# Shaping a nanobody against YqgV

The starting design is a nanobody that sits against a helical surface of YqgV, a UPF0045 protein from Bacillus subtilis, mainly through its CDR1 and CDR2 loops.

Target sequence: MAIADVTIIPIGTETPSVSAYVADVQKILEGYQAEGKIKYQLTPMNTLIEGELSDLFAVIQAIHEAPFQKGLHRVATNIRIDDRRDKKTTLESKIESVNKHLQP

Starting nanobody: EVQLLESGGGEVQPGGSLRLSCAASGFTGTFLYESWYRQAPGKQREWVSEIFAGVLTNYAESVKGRFTISRDNAKNTLYLQMSSLRAEDTAVYYCAKRAAAFGRPAPVHWGQGTLVTVKP

Predicted structure:
Amino acid sequence: MAIADVTIIPIGTETPSVSAYVADVQKILEGYQAEGKIKYQLTPMNTLIEGELSDLFAVIQAIHEAPFQKGLHRVATNIRIDDRRDKKTTLESKIESVNKHLQP
Amino acid sequence: EVQLLESGGGEVQPGGSLRLSCAASGFTGTFLYESWYRQAPGKQREWVSEIFAGVLTNYAESVKGRFTISRDNAKNTLYLQMSSLRAEDTAVYYCAKRAAAFGRPAPVHWGQGTLVTVKP
């Protein structure tokens, strides 16, 4: 399971209204959440998405594409992914520490 | 390999209804663009409807209010519910699907088509 922090920045709009494609993004996120693929939280500054890494990339592609469905021609998207696997790493670290102390 | 199979075509009277289905196999990812096209005899293939990301729908003006595109994610099946059918809706109907790809469009996959005939 991983968490993505996603910011979608449509560029070159002739109208200042962002509400239409924000609604489209919301619909897409709701669709993926309803299928059990992600959990998400929309904030004024970004979108936080939790899920398996492959599902995260799929939904990020979809929400990046959404402004183009409204006739926009340029989108910049910032993505940061935190992929936590520390439980497995913690067990391996404990085992490696024991093995290190057992060697002459 | 991706395979698309349409079904649900047939003969109907004007004003009637049909539901077309397009089942996909051989693909483990997600199609972002799923569309219906149709081709009447002697005519070029024309776009009918599209569903983007399983939720955002769009329709050709000639079918708005009469056709509804939808998707059943559990069955990996695309639908076109057609109602208030007219003679000009007679055509072979094709489904088309593609994934998104960074930097270039993914290939479009086509079904073999299903015939819809509206006869008075």
């Amino acid at each position: 399971m991983a968490i993505a922090d996603v910011t979608i920045i449509p560029i070159g709009t002739e109208t200042p209204s962002v509400s239409a494609y924000v609604a489209d993004v919301q619909k897409i996120l709701e669709g993926y959440q309803a299928e059990g693929k992600i959990k998400y939280q929309l904030t004024p500054m970004n979108t936080l998405i939790e899920g398996e890494l492959s599902d995260l990339f799929a939904v990020i592609q979809a929400i990046h594409e959404a402004p183009f469905q409204k006739g926009l021609h340029r989108v910049a998207t910032n993505i940061r992914i935190d992929d936590r696997r520390d439980k497995k790493t913690t067990l391996e670290s404990k085992i490696e520490s024991v093995n290190k102390h057992l060697q002459p | 390999e991706v395979q698309l199979l349409e079904s649900g075509g047939g003969e109907v009277q004007p004003g009637g209804s049909l539901r077309l289905s397009c089942a996909a196999s051989g693909f483990t990812g997600t199609f972002l663009y799923e569309s219906w096209y149709r081709q009447a005899p002697g005519k070029q293939r024309e776009w009918v409807s599209e569903i983007f990301a399983g939720v955002l729908t769009n329709y050709a003006e000639s079918v708005k209010g009469r056709f509804t595109i939808s998707r059943d994610n559990a069955k990996n099946t695309l639908y076109l519910q057609m109602s208030s059918l007219r003679a000009e809706d007679t055509a072979v109907y094709y489904c088309a699907k593609r994934a998104a790809a960074f930097g270039r469009p993914a290939p479009v996959h086509w079904g073999q088509g299903t015939l819809v005939t509206v006869k008075p």

Residues are numbered sequentially along each chain, not by an antibody scheme. Every structure and every effect on binding here is computed, not measured.

In the binder's CDR1, L32 rests on target Q61 and A62, and Y33 hydrogen-bonds to target E65. In CDR2, F52 lies among target I28, A62, E65, A66 and Q69. Binder A53, V55 and L56 gather around target I28, with V55 and L56 also meeting target K27, and L56 reaching target D24. Framework N73 leans on target E35 and hydrogen-bonds to it.

Each round mutates the reference, meaning the best design so far, and is judged against it.

## CDR1 and CDR2 against the helices

Is Y33K/F52T a help, a hindrance, or neither for predicted binding?

A hindrance. The mutations remove the tyrosine that bonds to target E65 and the ring that covers target I28 and A66, and the variant has no reliable pose. Lysine could in principle pair with E65, but that apparently cannot make up for losing both aromatic side chains.

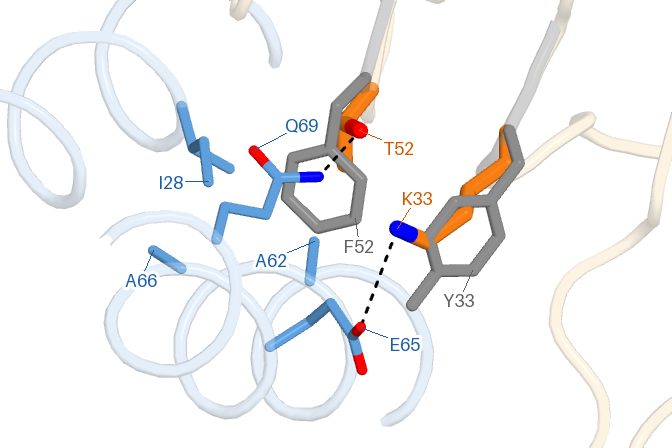
Y33K/F52T is shown with target I28, A62, E65, A66 and Q69, with old side chains gray, new ones orange and target residues blue. Here and below, any dashes link polar atoms that lie close in one sampled model; the discussion ignores those that don't recur across predictions.

Is F52T/L56R a modelled improvement or a regression?

A large regression, with no dependable placement on the target. Threonine is probably too small to cover the patch under binder F52, while arginine would bring positive charge beside target K27, where binder L56 lies. Either mutation could be responsible.

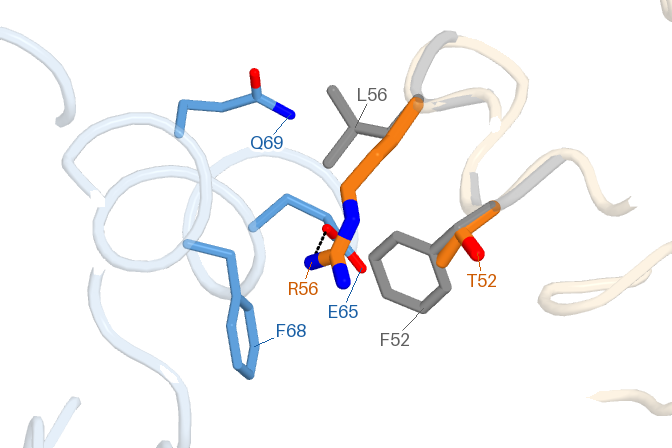
F52T/L56R is shown with target E65, F68 and Q69, with the old binder laid onto the new pose.

Does Y33R/F52W help, hurt, or leave predicted binding alone?

It hurts, and the pose becomes uncertain. Tryptophan keeps binder position 52 aromatic but may be too bulky between target I28 and Q69. Arginine offers target E65 an opposite charge, yet gives up tyrosine's rigid ring and hydroxyl. The two effects cannot be separated.

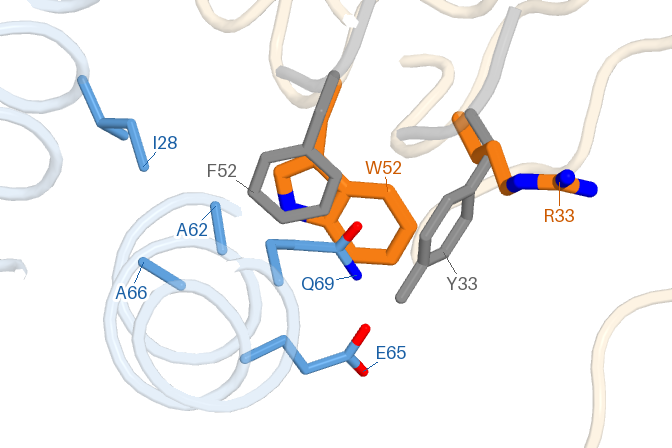
Y33R/F52W is shown with target I28, A62, E65, A66 and Q69.

Should we expect tighter or looser binding after L32N/F52V?

Looser. Binder L32 and F52 both touch target A62 in the reference. Making one polar and the other smaller plausibly leaves that nonpolar spot poorly covered, though there is no trustworthy new pose to confirm it.

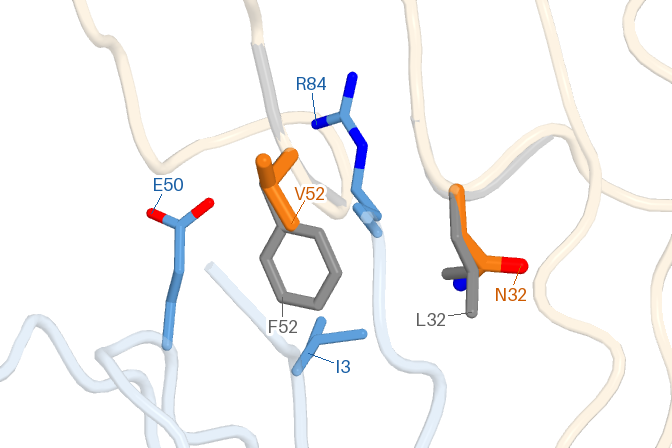
L32N/F52V is shown with target I3, E50 and R84, with the old binder overlaid on the new pose.

What is the computed verdict on V55I/L56D: help, hindrance, or neither?

A hindrance, and the binder cannot be placed with confidence. Isoleucine only modestly enlarges valine, so aspartate is the likelier, though unproven, cause. It withdraws nonpolar surface from target I28 and would put negative charge near target D24.

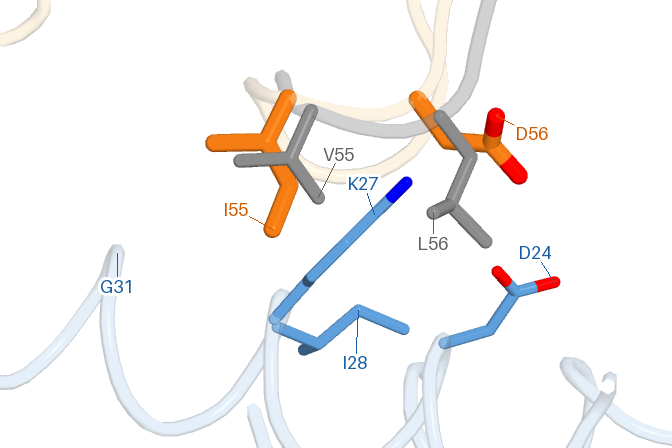
V55I/L56D is shown with target D24, K27, I28 and G31.

## The rim near target Q61 and Q69

In predicted binding, is T30S/F102L an improvement or a regression?

Neither; it performs on par, and the starting design remains the reference. Binder T30 grazes target Y32 and K37, whereas serine grazes only K37. Binder position 102, in CDR3, trades a faint touch on target Q61 for packing against target F57, while binder N73 loses its packing on target E35. These changes may offset one another.

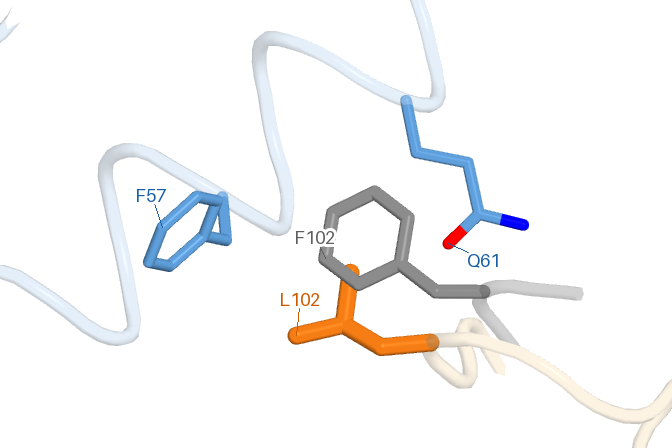
F102L is shown with target F57 and Q61, with the old binder overlaid on the new pose.

How does E50L/F102H rate: helpful, harmful, or neutral?

It helps predicted binding greatly and becomes the reference. Before and after, binder position 50 only brushes target Q69, and position 102 only brushes target Q61. The gains appear in CDR1, where L32 now packs against target E65, and Y33 against target E65 and Q69. The mutations may let that loop settle closer, but neither can be credited alone.

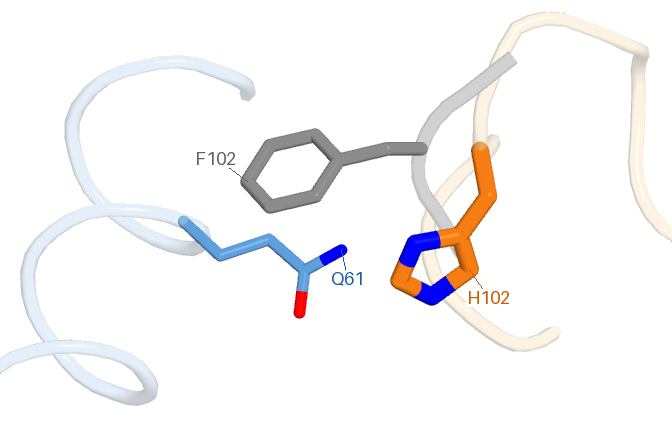
F102H is shown with target Q61.

## The central patch and its neighbours

Is binding predicted to be tighter or looser after Y33L/H102Y?

Much looser, with no settled pose. Leucine cannot make the hydrogen bond from binder Y33 to target E65, and lacks the flat ring to lay against E65 and Q69. Since binder H102 makes little contact, Y33L is the natural suspect, although a larger ring at 102 may also matter.

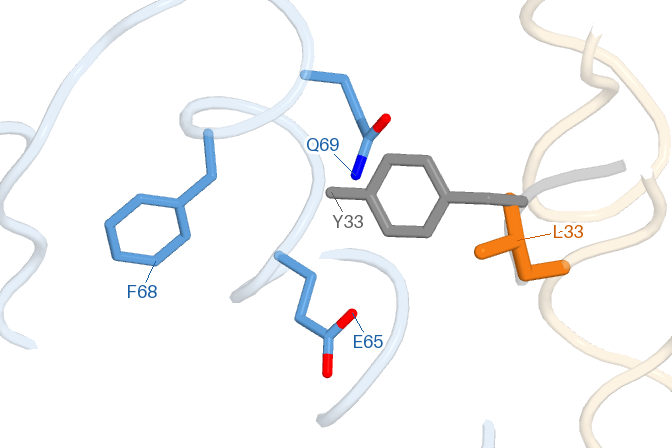
Y33L is shown with target E65, F68 and Q69.

Would you call L50T/L56K a help, a hindrance, or neither?

A large hindrance to modelled binding, leaving the placement unresolved. Binder L50 hardly reaches target Q69, whereas L56 lies against target D24, K27 and I28. Lysine might pair with D24, but it would also approach the like charge of K27 and probably cover I28 less well.

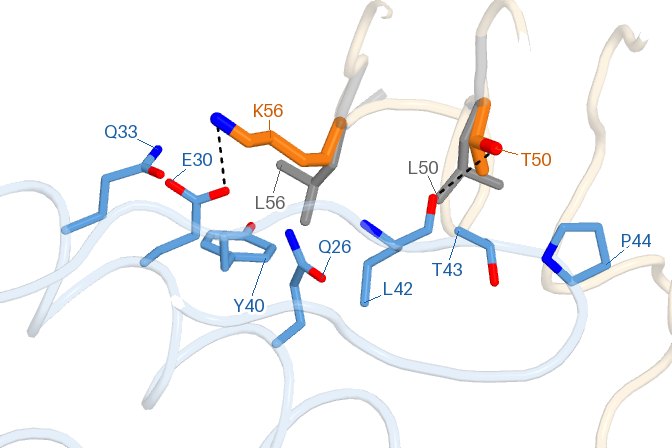
L50T/L56K is shown with target residues including Q26, E30, Y40 and L42, with the old binder overlaid on the new pose.

Is V55K/L56N an improvement or a regression over the reference?

A large predicted regression, and no convincing pose emerges. Binder V55 and L56 both lie against target K27 and I28. Replacing them with a charged and a polar side chain probably strips I28 of much of its nonpolar cover, and the new lysine may also repel K27.

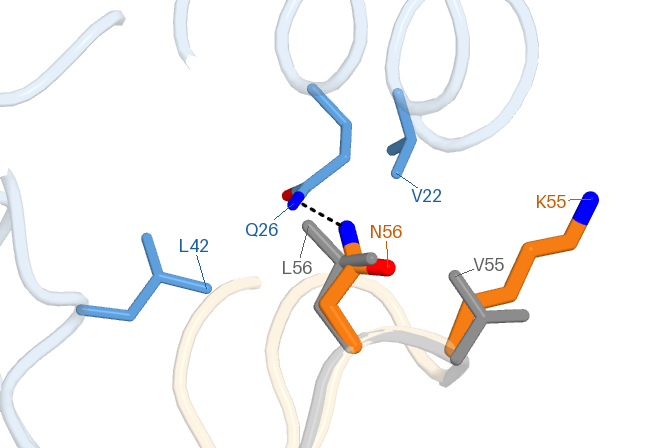
V55K/L56N is shown with target V22, Q26 and L42, with the old binder overlaid on the new pose.

Does H102L/A106S help, hurt, or make no difference?

It hurts predicted binding. Binder L102 packs against target F57 and Q61, where histidine only skims Q61, and position 106 has no lasting contact either way. Hydrogen bonds form from binder Y33 to target Q69 and from the binder's A101 backbone to target Q61, and binder F52 gains packing on target A62.

However, binder L32, Y33 and A100 lose their packing on target E65, Q69 and Q61, respectively. The new contacts seem to come at the cost of a better fit elsewhere.

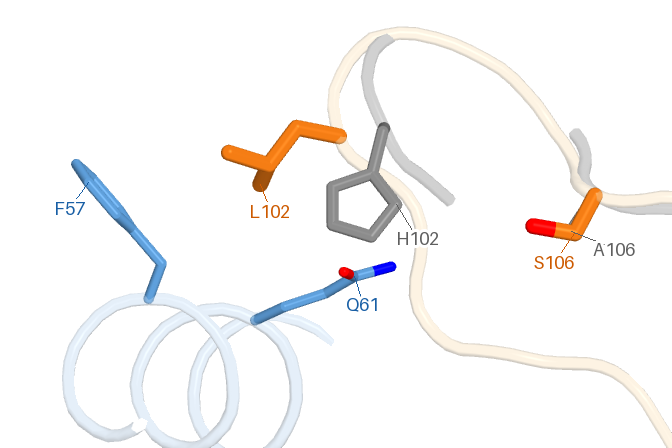
H102L/A106S is shown with target F57 and Q61, with the old binder overlaid on the new pose.

Is modelled binding tighter or looser after L32Y/Y33R?

Much looser, and the placement is unreliable. Tyrosine may be too large for the space binder L32 fills against target A62 and E65. Arginine removes the ring that lies on target E65 and Q69, and once again a positive charge offered to E65 does not rescue the variant.

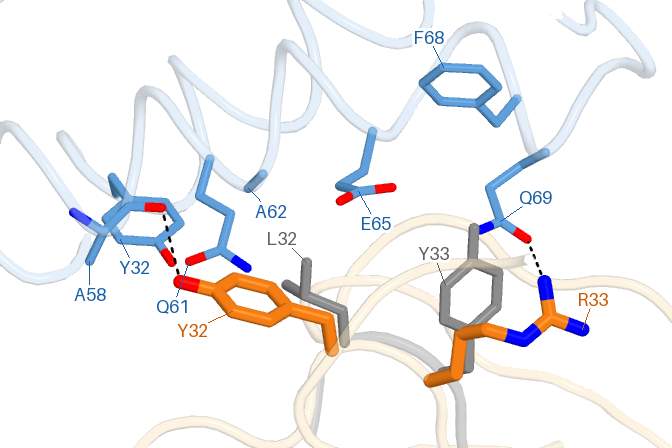
L32Y/Y33R is shown with target residues including Q61, A62, E65 and Q69.

What is your verdict on F52Y/V55E: help, hindrance, or neither?

A large hindrance to predicted binding, with the pose left in doubt. Tyrosine adds only a hydroxyl to binder F52, but that group could be costly to bury near target I28 and A66. Glutamate at binder position 55 might pair with target K27, yet is likely a poor neighbour for I28. Either could explain the loss.

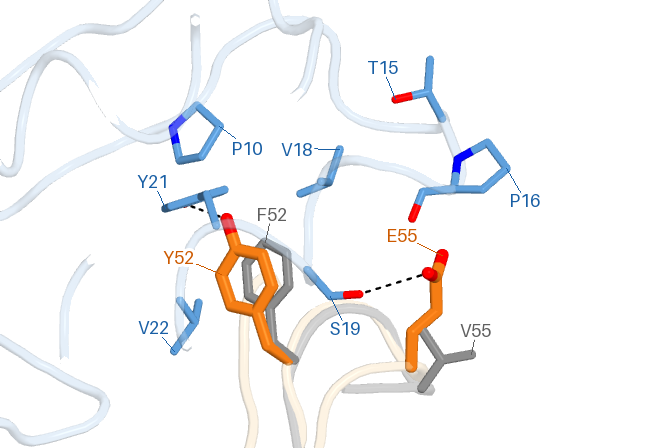
F52Y/V55E is shown with target residues including P16, V18, Y21 and V22, with the old binder overlaid on the new pose.

In computed binding, is L50N/L56Q an improvement or a regression?

A large regression, without a clear placement. Glutamine is uncharged, so this round suggests that polarity alone may be unwelcome where binder L56 meets target I28. Binder L50 only skims target Q69, but a contribution from asparagine there cannot be excluded.

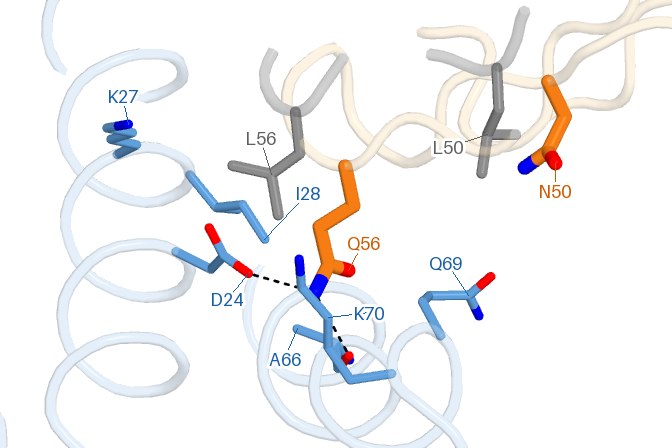
L50N/L56Q is shown with target residues including D24, K27, I28 and Q69.

## CDR3 and the edge of the site

How would you rate L50E/A101G: helpful, harmful, or neutral?

It helps predicted binding slightly and becomes the reference. Binder position 50 returns to its original glutamate, which now hydrogen-bonds to target Q69 where leucine only grazes it. Binder A101 brushes target Q61 and E65, and glycine brushes only E65, while neighbouring A100 gains packing on E65. Glycine's flexibility may let the loop come closer, though the new bond could equally explain the gain.

With glutamate restored, L50E looks dispensable to the earlier advance, which points toward F102H without isolating it.

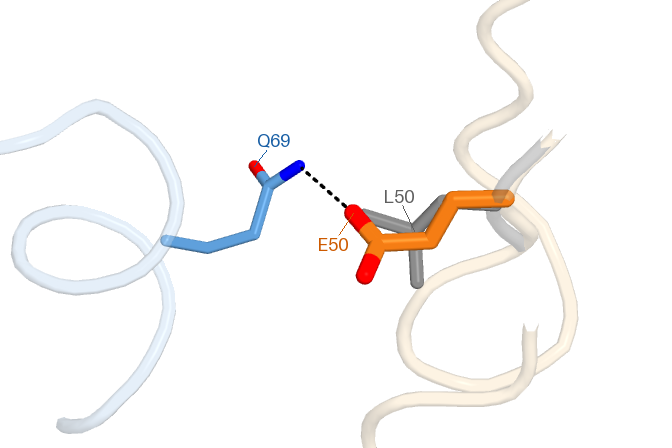
L50E is shown with target Q69.

Should binding be predicted tighter or looser after A100P/G103L?

Neither, really, so the reference stays. Proline at binder position 100 rests on target Q61 and E65 just as alanine does, and position 103 makes no consistent contact as glycine or leucine. Binder L56 loses its packing on target I28, with no evident net cost.

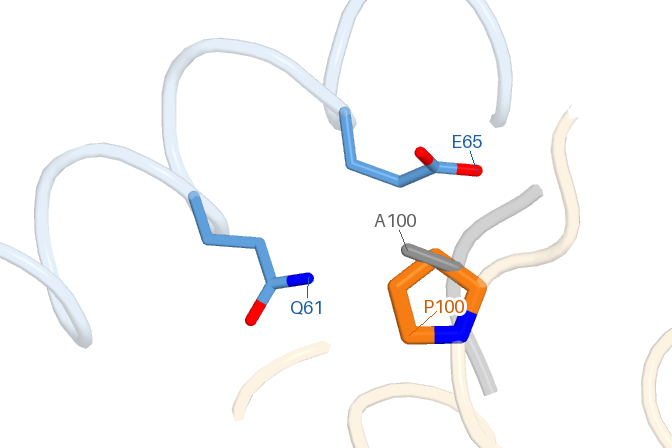
A100P is shown with target Q61 and E65.

Is G103L/V108D a help, a hindrance, or neither?

A help to predicted binding, and it becomes the reference. Neither CDR3 position holds a contact with the target before or after, so the contacts do not explain the gain. An effect on loop shape is possible. G103L also appears in the neutral round just before, which hints at V108D, but neither is tested alone.

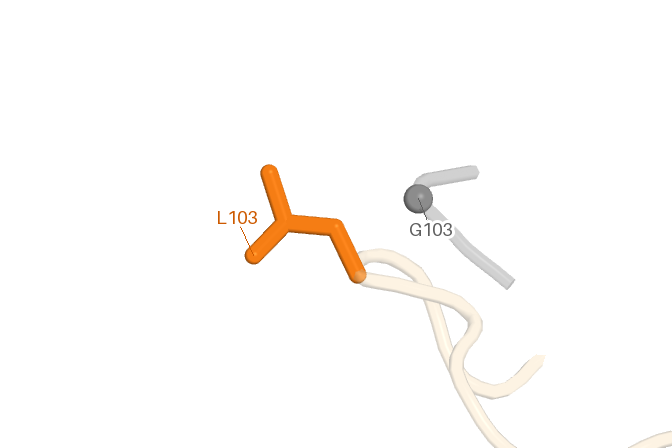
G103L is shown with the old binder overlaid on the new pose and no target residue near enough to draw.

## The whole interface

The best design carries A101G/F102H/G103L/V108D relative to the start, all in CDR3. It is predicted to bind far better than the starting nanobody, and its modelled interface is moderately confident. The original CDR1 and CDR2 side chains remain, while binder A100 lies against target Q61 and E65 and the backbone of binder G101 hydrogen-bonds to E65.

Final nanobody: EVQLLESGGGEVQPGGSLRLSCAASGFTGTFLYESWYRQAPGKQREWVSEIFAGVLTNYAESVKGRFTISRDNAKNTLYLQMSSLRAEDTAVYYCAKRAAGHLRPAPDHWGQGTLVTVKP

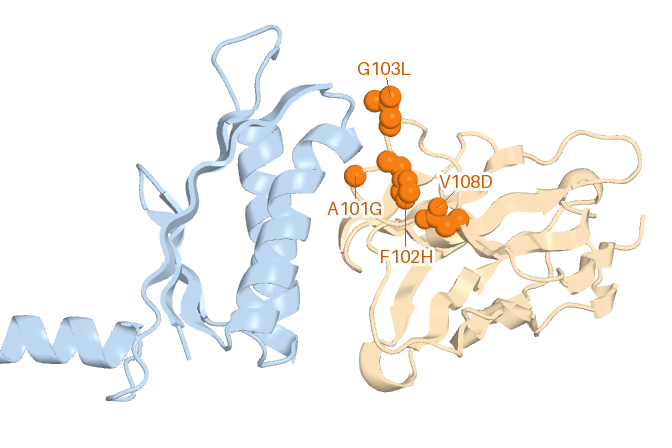
The final complex is shown with the target pale blue, the binder pale orange, and side chains that differ from the start as orange spheres.

The predictions favor a binder that covers target I28 with nonpolar side chains and surrounds target E65 with packing and hydrogen bonds. Around I28, that means phenylalanine at binder position 52, with A53, V55 and L56 alongside. Around E65, it means leucine at 32 and tyrosine at 33, supported by alanine or proline at 100 and the backbone at 101. Binder N73 adds a hydrogen bond to target E35. Histidine at 102, leucine at 103 and aspartate at 108 accompany the predicted gains, apparently acting indirectly.

The predictions disfavor polar or charged side chains at binder positions 55 and 56, even where a salt bridge looks available. Every variant that replaces binder L32, Y33 or F52 also fares worse, although mutations always come in pairs and individual blame remains an inference. The favored course is to preserve that central patch and vary the CDR3 loop beside it.